# Mutating a nanobody against ribosomal protein uS11

The surface this nanobody covers has two neighbouring parts: one face of a helix, and a stretch of loop that runs into a strand. Both belong to uS11, a protein of the small ribosomal subunit, here from the bacterial candidate phyla. The structures are all models, so read every effect on binding as a computed prediction.

Target sequence: MAKVVKKKKTIQEAAKAIISVHSSFNNTIITIADENGNNLAWSSAGSNGFKGTKKSTPYAAQITMKKALDNALAYNIKEAKVRVAGVGAGRESAVRAIGGTGIKVTNIKDITPVPHNGCRQKKTRRV

Starting nanobody: QVQLQESGGGLVQAGGSLRLSCAVSGSFSSIFMTGWYRQAPGKQREFVASITSDGGTNYRDSVKGRFTISRDNAKNTVYLQMNSLKPEDTAVYYCNALARLRGSSGDYYLYWGQGTQVTVSS

The predicted pose of the binder on its target:
């Protein structure tokens, strides 16, 4: 076995990533994907041991982001676009935690689904 | 529009200090984060320091303890105090800001300054 492959540059780098923060009243879920949509890492407040309403706190959101980023360390992310969805109290705290990592955040967009509320509904008259 | 203007660069001997300033102006409603990056000749631009709107800071490991980022909200100005400078710190230093334009949909976009040269002689 003396002539084994000398070295293989196994680079699973995702220099550019999309970080998604889904925040609800009772949980925070963070996913990290490459530009092609392949999942690189994820975390949730529940998976970090937060329970009940504490899963939606700013502190839980911060910890969840830090764990997701730790889970993605091998991909050597250099920059990210951030997408935020939902109404939970911790979504800004989660995004701020990215600032502690040196990853260059190039934009933050709110993609919370907006209920369709057409310009006007027909009114039914009642007498 | 958001505009960033760096100042304070120059030539300094190793072991010396410089303070960089970055003034942010224009039609923005809020700034989420500001930071400093640097680029040496022939190298890729690299992160140096950042400060978030709530005051949280982060630093590249090689500058921790020597560099301090700070902010004056009244002047919309971010500073980088650089102490114990080394020849390896020689680079063009760029500030940036992740800012929301006044009247926009609430999204943040990244804006860059033009850069200021820092040269540390041995």
């Amino acid at each position: 076995m003396a002539k084994v492959v000398k070295k293989k540059k196994t680079i699973q780098e995702a220099a550019k990533a999309i970080i998604s923060v889904h925040s609800s009243f009772n949980n925070t879920i963070i996913t990290i994907a490459d530009e092609n949509g392949n999942n690189l890492a994820w975390s949730s407040a529940g998976s970090n041991g937060f329970k009940g309403t504490k899963k939606s706190t700013p502190y839980a959101a911060q910890i969840t982001m830090k764990k997701a980023l730790d889970n993605a360390l091998a991909y050597n992310i250099k920059e990210a676009k951030v997408r935020v969805a939902g109404v939970g109290a911790g979504r800004e705290s989660a995004v701020r935690a990215i600032g502690g990592t040196g990853i260059k955040v190039t934009n933050i967009k709110d993609i919370t689904p907006v209920p369709h509320n057409g310009c006007r509904q027909k009114k039914t008259r009642r007498v | 529009q958001v505009q960033l203007q760096e100042s304070g660069g120059g030539l300094v001997q190793a072991g010396g200090s410089l303070r960089l300033s970055c003034a942010v102006s224009g039609s923005f409603s809020s700034i989420f984060m500001t930071g400093w990056y640097r680029q040496a000749p022939g190298k890729q631009r690299e992160f140096v320091a950042s400060i978030t709107s709530d005051g949280g800071t982060n630093y590249r490991d090689s500058v921790k303890g020597r560099f301090t980022i700070s902010r004056d909200n009244a002047k919309n100005t971010v500073y980088l105090q650089m102490n114990s400078l080394k020849p390896e710190d020689t680079a063009v230093y760029y500030c940036n800001a992740l800012a929301r334009l006044r009247g926009s949909s609430g999204d943040y976009y990244l804006y860059w300054g033009q850069g200021t040269q820092v040269t540390v002689s041995s």

Numbering is sequential along each chain and follows no antibody scheme. At the start, the nanobody's CDR1 and CDR2 loops meet the target helix around V95, R96, G99 and G100. CDR3 lies along target K104 to D110, with framework residues Y37 and W112 against target K104.

Every mutation is in the nanobody. Each trial is compared with the parent sequence, meaning the best design so far.

## Trial 1: T52->Y and N58->Y

With two new tyrosines in CDR2, the modelled interaction gets stronger. T52 only grazes target R96, whereas Y52 packs against R96 and G99. N58 touches target G100 and hydrogen-bonds to its backbone, while Y58 bonds to the backbone of R96 and covers R96, G99 and G100.

Glycines leave a helix surface exposed, which probably suits flat rings. The credit cannot be divided between the mutations, and both enter the parent sequence.

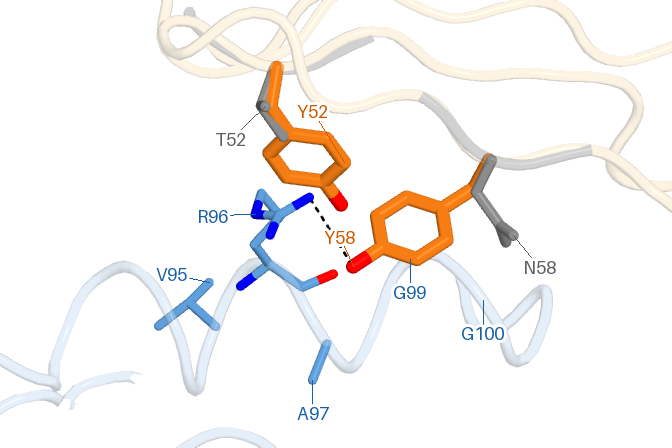
T52->Y and N58->Y near target R96, G99 and G100, with the old binder laid onto the new pose: old side chains gray, new ones orange, target residues blue. These views use one predicted model apiece and draw its polar contacts as dashes; the text counts only contacts that most of the models share.

## Trial 2: Y52->T and Y108->P

Restoring threonine in CDR2 while putting proline into CDR3 is far inferior by the score. In the parent sequence, Y52 rests on target R96 and G99, and Y108 lies against target I108, sharing a backbone hydrogen bond with it.

The variant has no reliable pose. Proline lacks an amide hydrogen and could disturb the backbone pairing, but losing either ring might also matter.

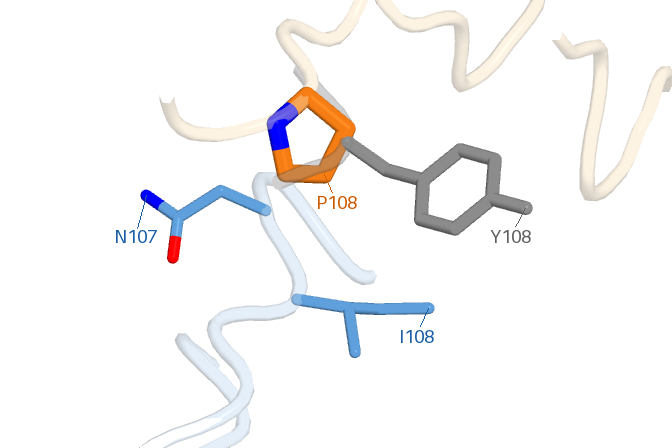
Y108->P beside target N107 and I108, overlaid on the earlier design's pose.

## Trial 3: Y109->L

Leucine at this CDR3 position is expected to reduce affinity sharply. Y109 packs against target N107, and with L109 the model cannot place the nanobody with confidence. A flat ring may suit the asparagine's planar amide better than a branched side chain, though that one contact hardly explains so large a loss.

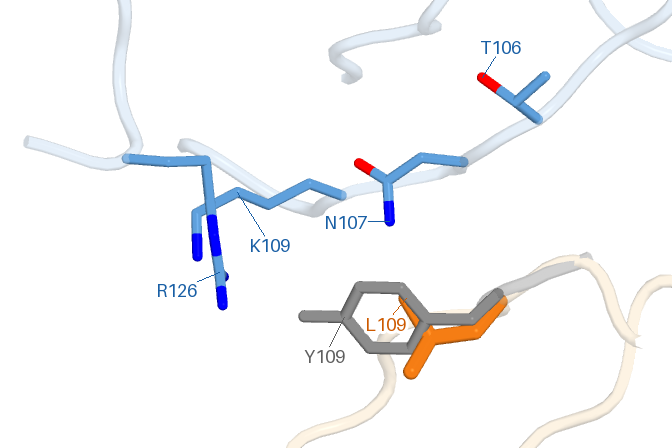
Y109->L with target T106, N107, K109 and R126.

## Trial 4: Y58->L and G103->L

The modelled interface deteriorates badly with these leucines in CDR2 and CDR3, and no dependable pose emerges. Leucine cannot reproduce the hydrogen bond from the Y58 side chain to the target R96 backbone. Nanobody G103 has no lasting target contact, but its flexibility might help shape the loop. Either mutation could be responsible.

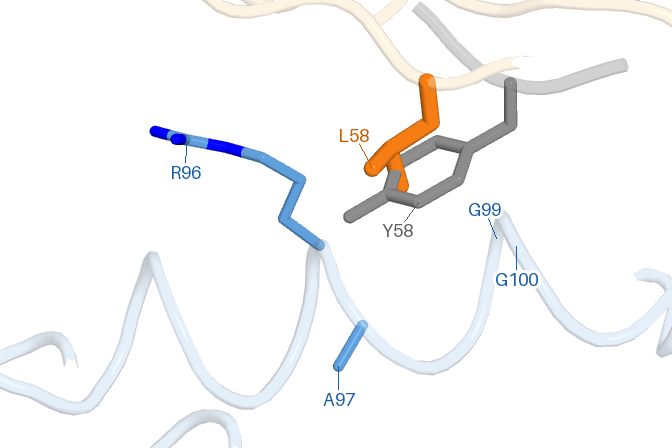
Y58->L near target R96, A97, G99 and G100.

## Trial 5: D54->Q and G103->L

Glutamine in CDR2, combined with the same CDR3 leucine, makes the modelled interaction much weaker. In the parent sequence D54 forms a salt bridge with target R96, which neutral glutamine cannot do. However, the variant's placement is uncertain, and G103->L appears in both this loss and the previous one, so the missing charge may not be the cause.

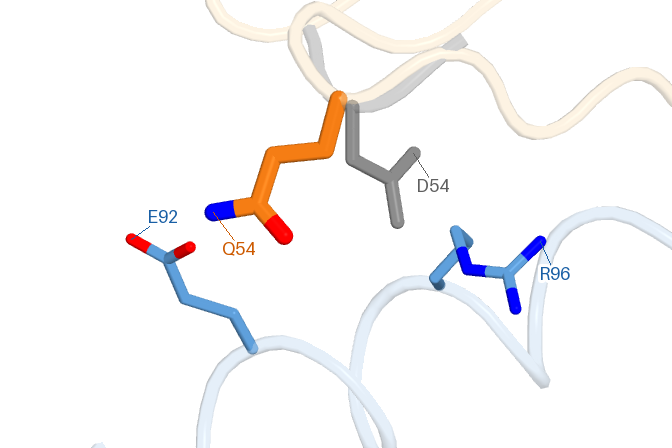
D54->Q near target E92 and R96, overlaid on the earlier design's pose.

## Trial 6: Y58->N and Y108->G

This pair of CDR2 and CDR3 mutations is expected to reduce affinity greatly. It removes the ring covering target R96, G99 and G100, along with the one against target I108. Glycine can still make backbone hydrogen bonds, but it offers no side chain for packing and may loosen CDR3. Without a trustworthy pose, these explanations remain guesses.

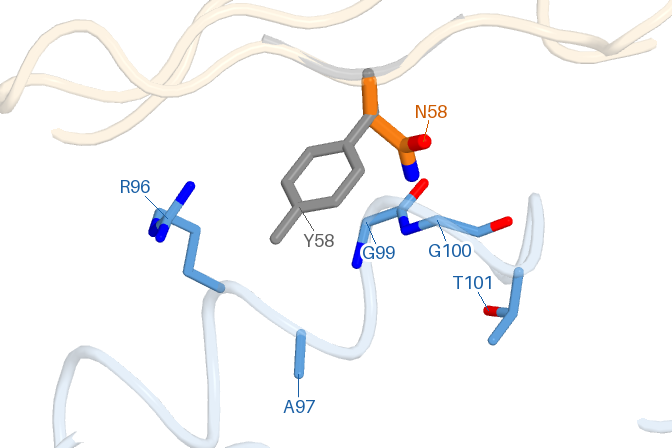
Y58->N near target R96, G99 and G100, overlaid on the earlier design's pose.

## Trial 7: F32->M and Y52->D

Methionine in CDR1 with aspartate in CDR2 is inferior by the score. F32 in the parent sequence touches target E92, V95 and I108, bridging helix and strand, while Y52 covers R96 and G99. The model gives no clear pose for the replacements. Flexible methionine and small, charged aspartate may both be poor substitutes for rings, but their effects cannot be separated.

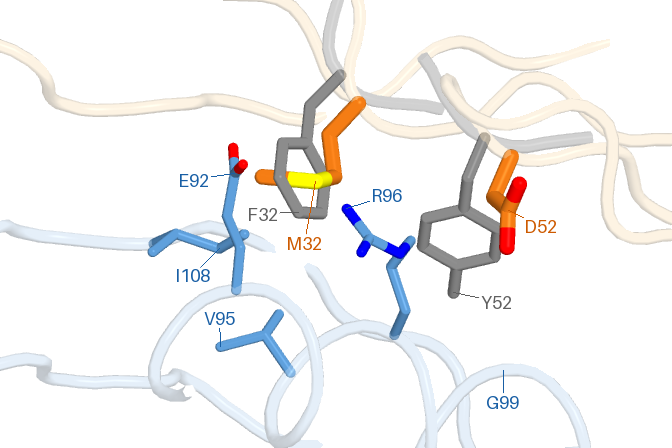
F32->M and Y52->D with target E92, V95, R96, G99 and I108.

## Trial 8: L98->F

The modelled interface deteriorates severely when this CDR3 leucine becomes phenylalanine. L98 fits against the hydrophobic target residues V105 and I108, while the F98 variant finds no convincing pose. Both side chains are nonpolar, so size or shape is the likelier problem.

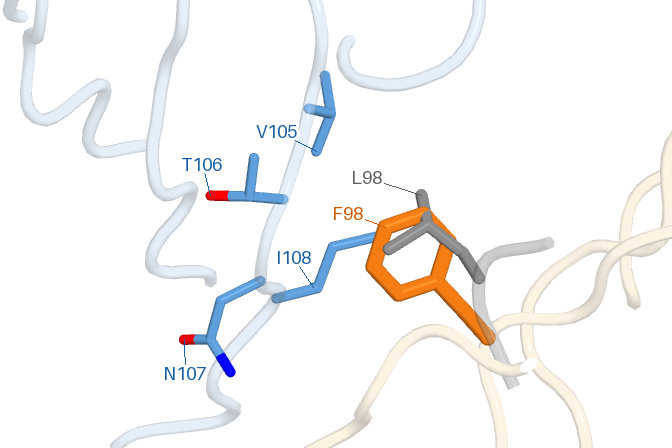
L98->F beside target V105, T106, N107 and I108.

## Trial 9: S30->R

Arginine at this CDR1 position is expected to enhance affinity. S30 makes no consistent contact with the target, but R30 forms a salt bridge with E92 on the helix. The long, positive side chain apparently reaches a partner that serine cannot, with no existing contact to give up. R30 joins the parent sequence.

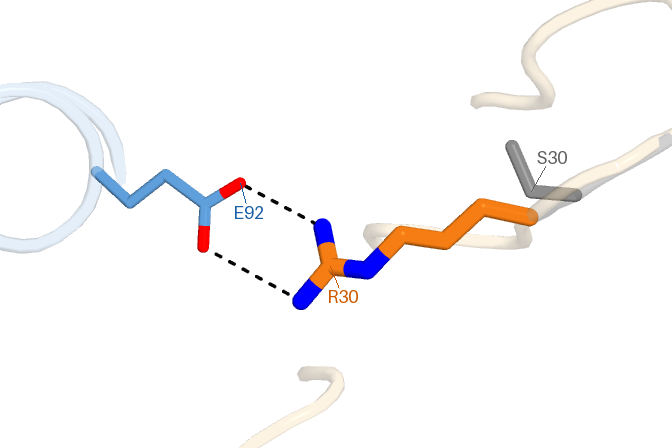
S30->R with target E92.

## Trial 10: Y58->F

Removing just the hydroxyl from this CDR2 tyrosine leaves the modelled interaction much weaker. In the current parent sequence, Y58 hydrogen-bonds to both the backbone and the side chain of target R96. F58 still covers target G99 and G100, but loses both bonds and its packing on R96. The hydroxyl therefore seems to anchor the ring to the helix.

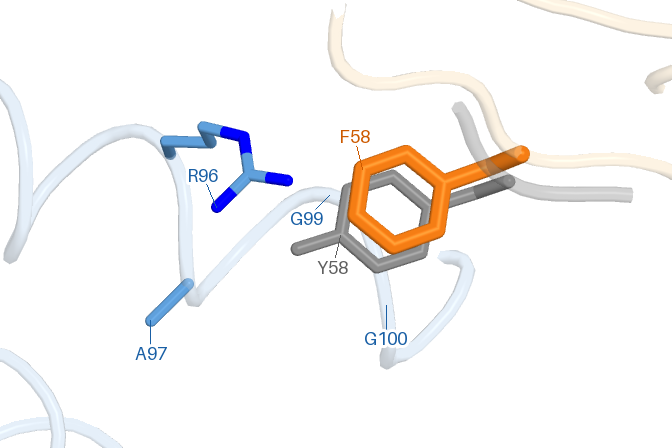
Y58->F near target R96, A97, G99 and G100.

## Trial 11: D107->L

By the score, leucine at this CDR3 position is inferior. D107 packs against target K109 and hydrogen-bonds to the backbone of target D110. L107 keeps only the packing.

Nearby, nanobody G106 gains a backbone bond to target D110, while nanobody Y109 loses contact with target K109. The new bond does not seem to make up for the losses, which suggests that position 107 needs a polar group.

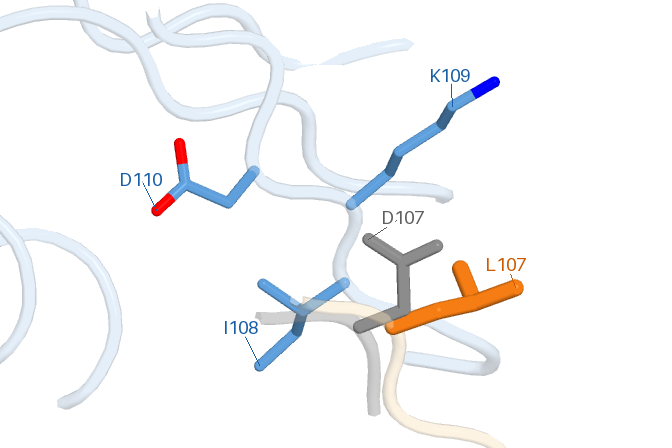
D107->L beside target I108, K109 and D110.

## Trial 12: Y58->N

Returning this CDR2 position to asparagine, with no other mutation, is expected to reduce affinity substantially. N58 touches target G99 and G100 but loses all of the tyrosine's contacts with R96. Packing also disappears elsewhere: nanobody F32 leaves target R96, Y52 leaves target G99, and Y109 leaves target N107.

Together with Y58->F, this suggests that neither a ring nor a short polar group is enough. Tyrosine supplies both coverage and a hydrogen bond with the necessary reach.

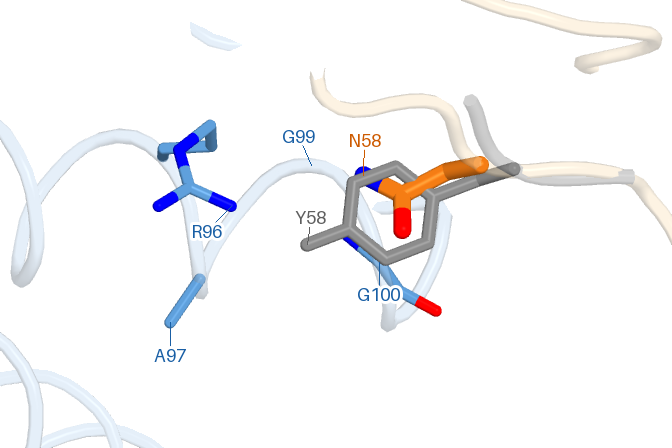
Y58->N near target R96, A97, G99 and G100.

## Trial 13: L110->F

Phenylalanine at this CDR3 position proves far inferior by the score. L110 packs against target K104 and T106 and shares a backbone hydrogen bond with T106. The variant cannot be positioned reliably. A bulkier side chain might push apart two backbones that need to lie close.

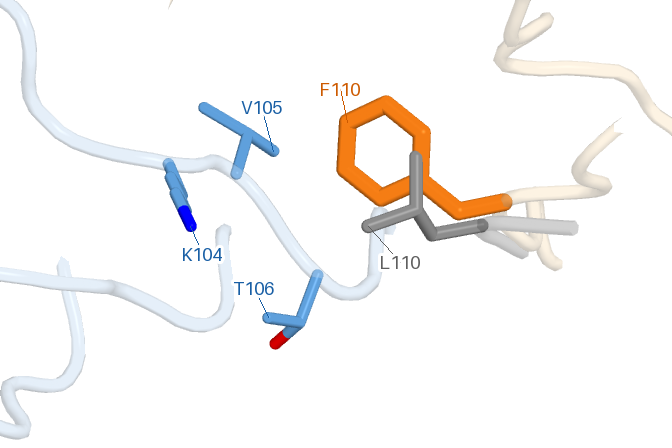
L110->F beside target K104, V105 and T106.

## Trial 14: L98->Y

With tyrosine at this CDR3 site, the modelled interaction gets far weaker. L98 rests on target V105 in the current parent sequence, and Y98, like F98, yields no credible pose. Two rings with the same result point to limited room rather than to the hydroxyl.

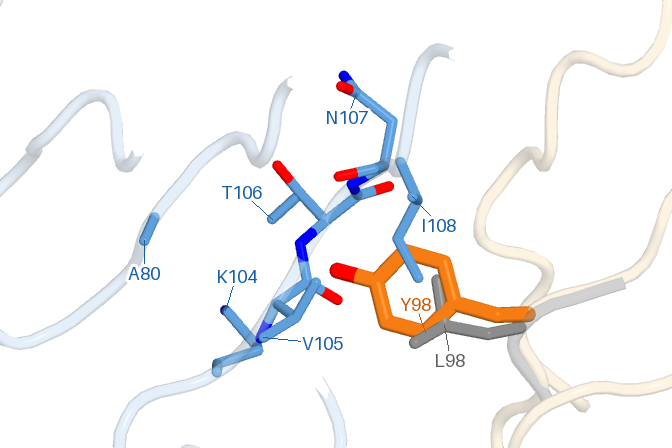
L98->Y near target V105, T106 and I108, overlaid on the earlier design's pose.

## Trial 15: S53->D

The modelled interface improves with aspartate at this CDR2 position. S53 only brushes target E92 in the parent sequence, whereas D53 makes a salt bridge with target R96.

There are apparent costs. D53 lies near the negative target E92, and nanobody R30 is now near the positive target R96. Y58 also loses its bond to the R96 side chain, though it keeps the one to the backbone. The new salt bridge seems to outweigh all this, and D53 is carried forward.

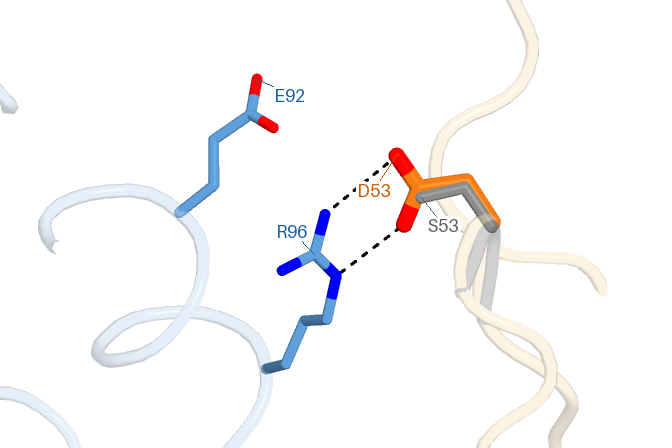
S53->D with target E92 and R96.

## Trial 16: D107->N

Swapping this CDR3 aspartate for asparagine leaves the modelled interaction essentially unchanged. Like D107, N107 packs against target K109 and hydrogen-bonds to the target D110 backbone. Set beside the leucine result, this suggests that hydrogen bonding matters more here than charge. The parent sequence keeps D107.

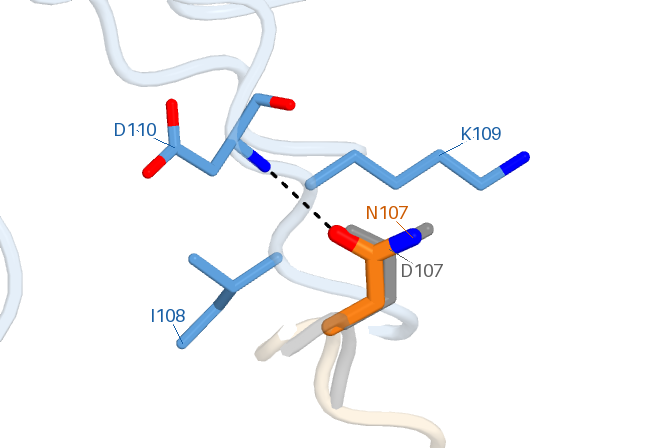
D107->N beside target I108, K109 and D110.

## The best design

The best design carries S30->R, T52->Y, S53->D and N58->Y, all facing the target helix. It is far superior to the starting nanobody by the score, and its interface is predicted with confidence.

Final nanobody: QVQLQESGGGLVQAGGSLRLSCAVSGSFSRIFMTGWYRQAPGKQREFVASIYDDGGTYYRDSVKGRFTISRDNAKNTVYLQMNSLKPEDTAVYYCNALARLRGSSGDYYLYWGQGTQVTVSS

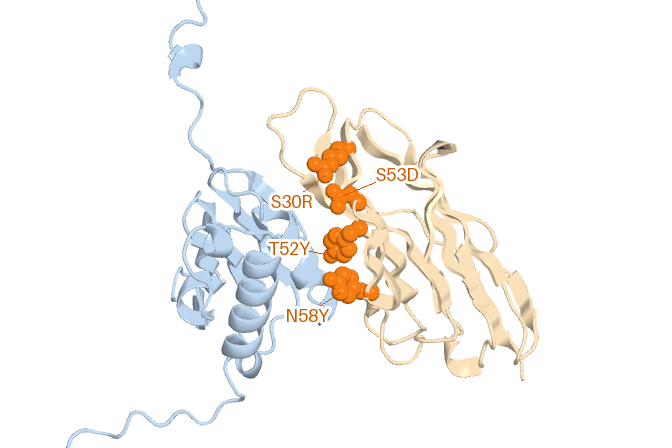
The whole final complex, with the target pale blue, the nanobody pale orange and side chains that differ from the start as orange spheres.

## What uS11 wants from a binder

On the helix, the predictions favor complementary charges and aromatic cover. Target E92 pairs with arginine at nanobody position 30, and target R96 with aspartates at 53 and 54. Position 58 has the clearest preference: tyrosine, lying over target G99 and G100 and bonding to the R96 backbone. Nanobody F32 and Y52 add packing, though neither was mutated alone.

Along the loop and strand, the predictions favor keeping the existing fit. That means leucines at nanobody positions 98 and 110, tyrosine at 109, and aspartate or asparagine at 107. The backbone bonds from nanobody Y108 to target I108 and from L110 to target T106 also persist in the best design.

The models argue against phenylalanine or asparagine at 58, aromatic rings at 98, phenylalanine at 110, and leucine at 107 or 109. Replacing nanobody G103 or Y108 also looks risky, although that evidence comes only from paired mutations.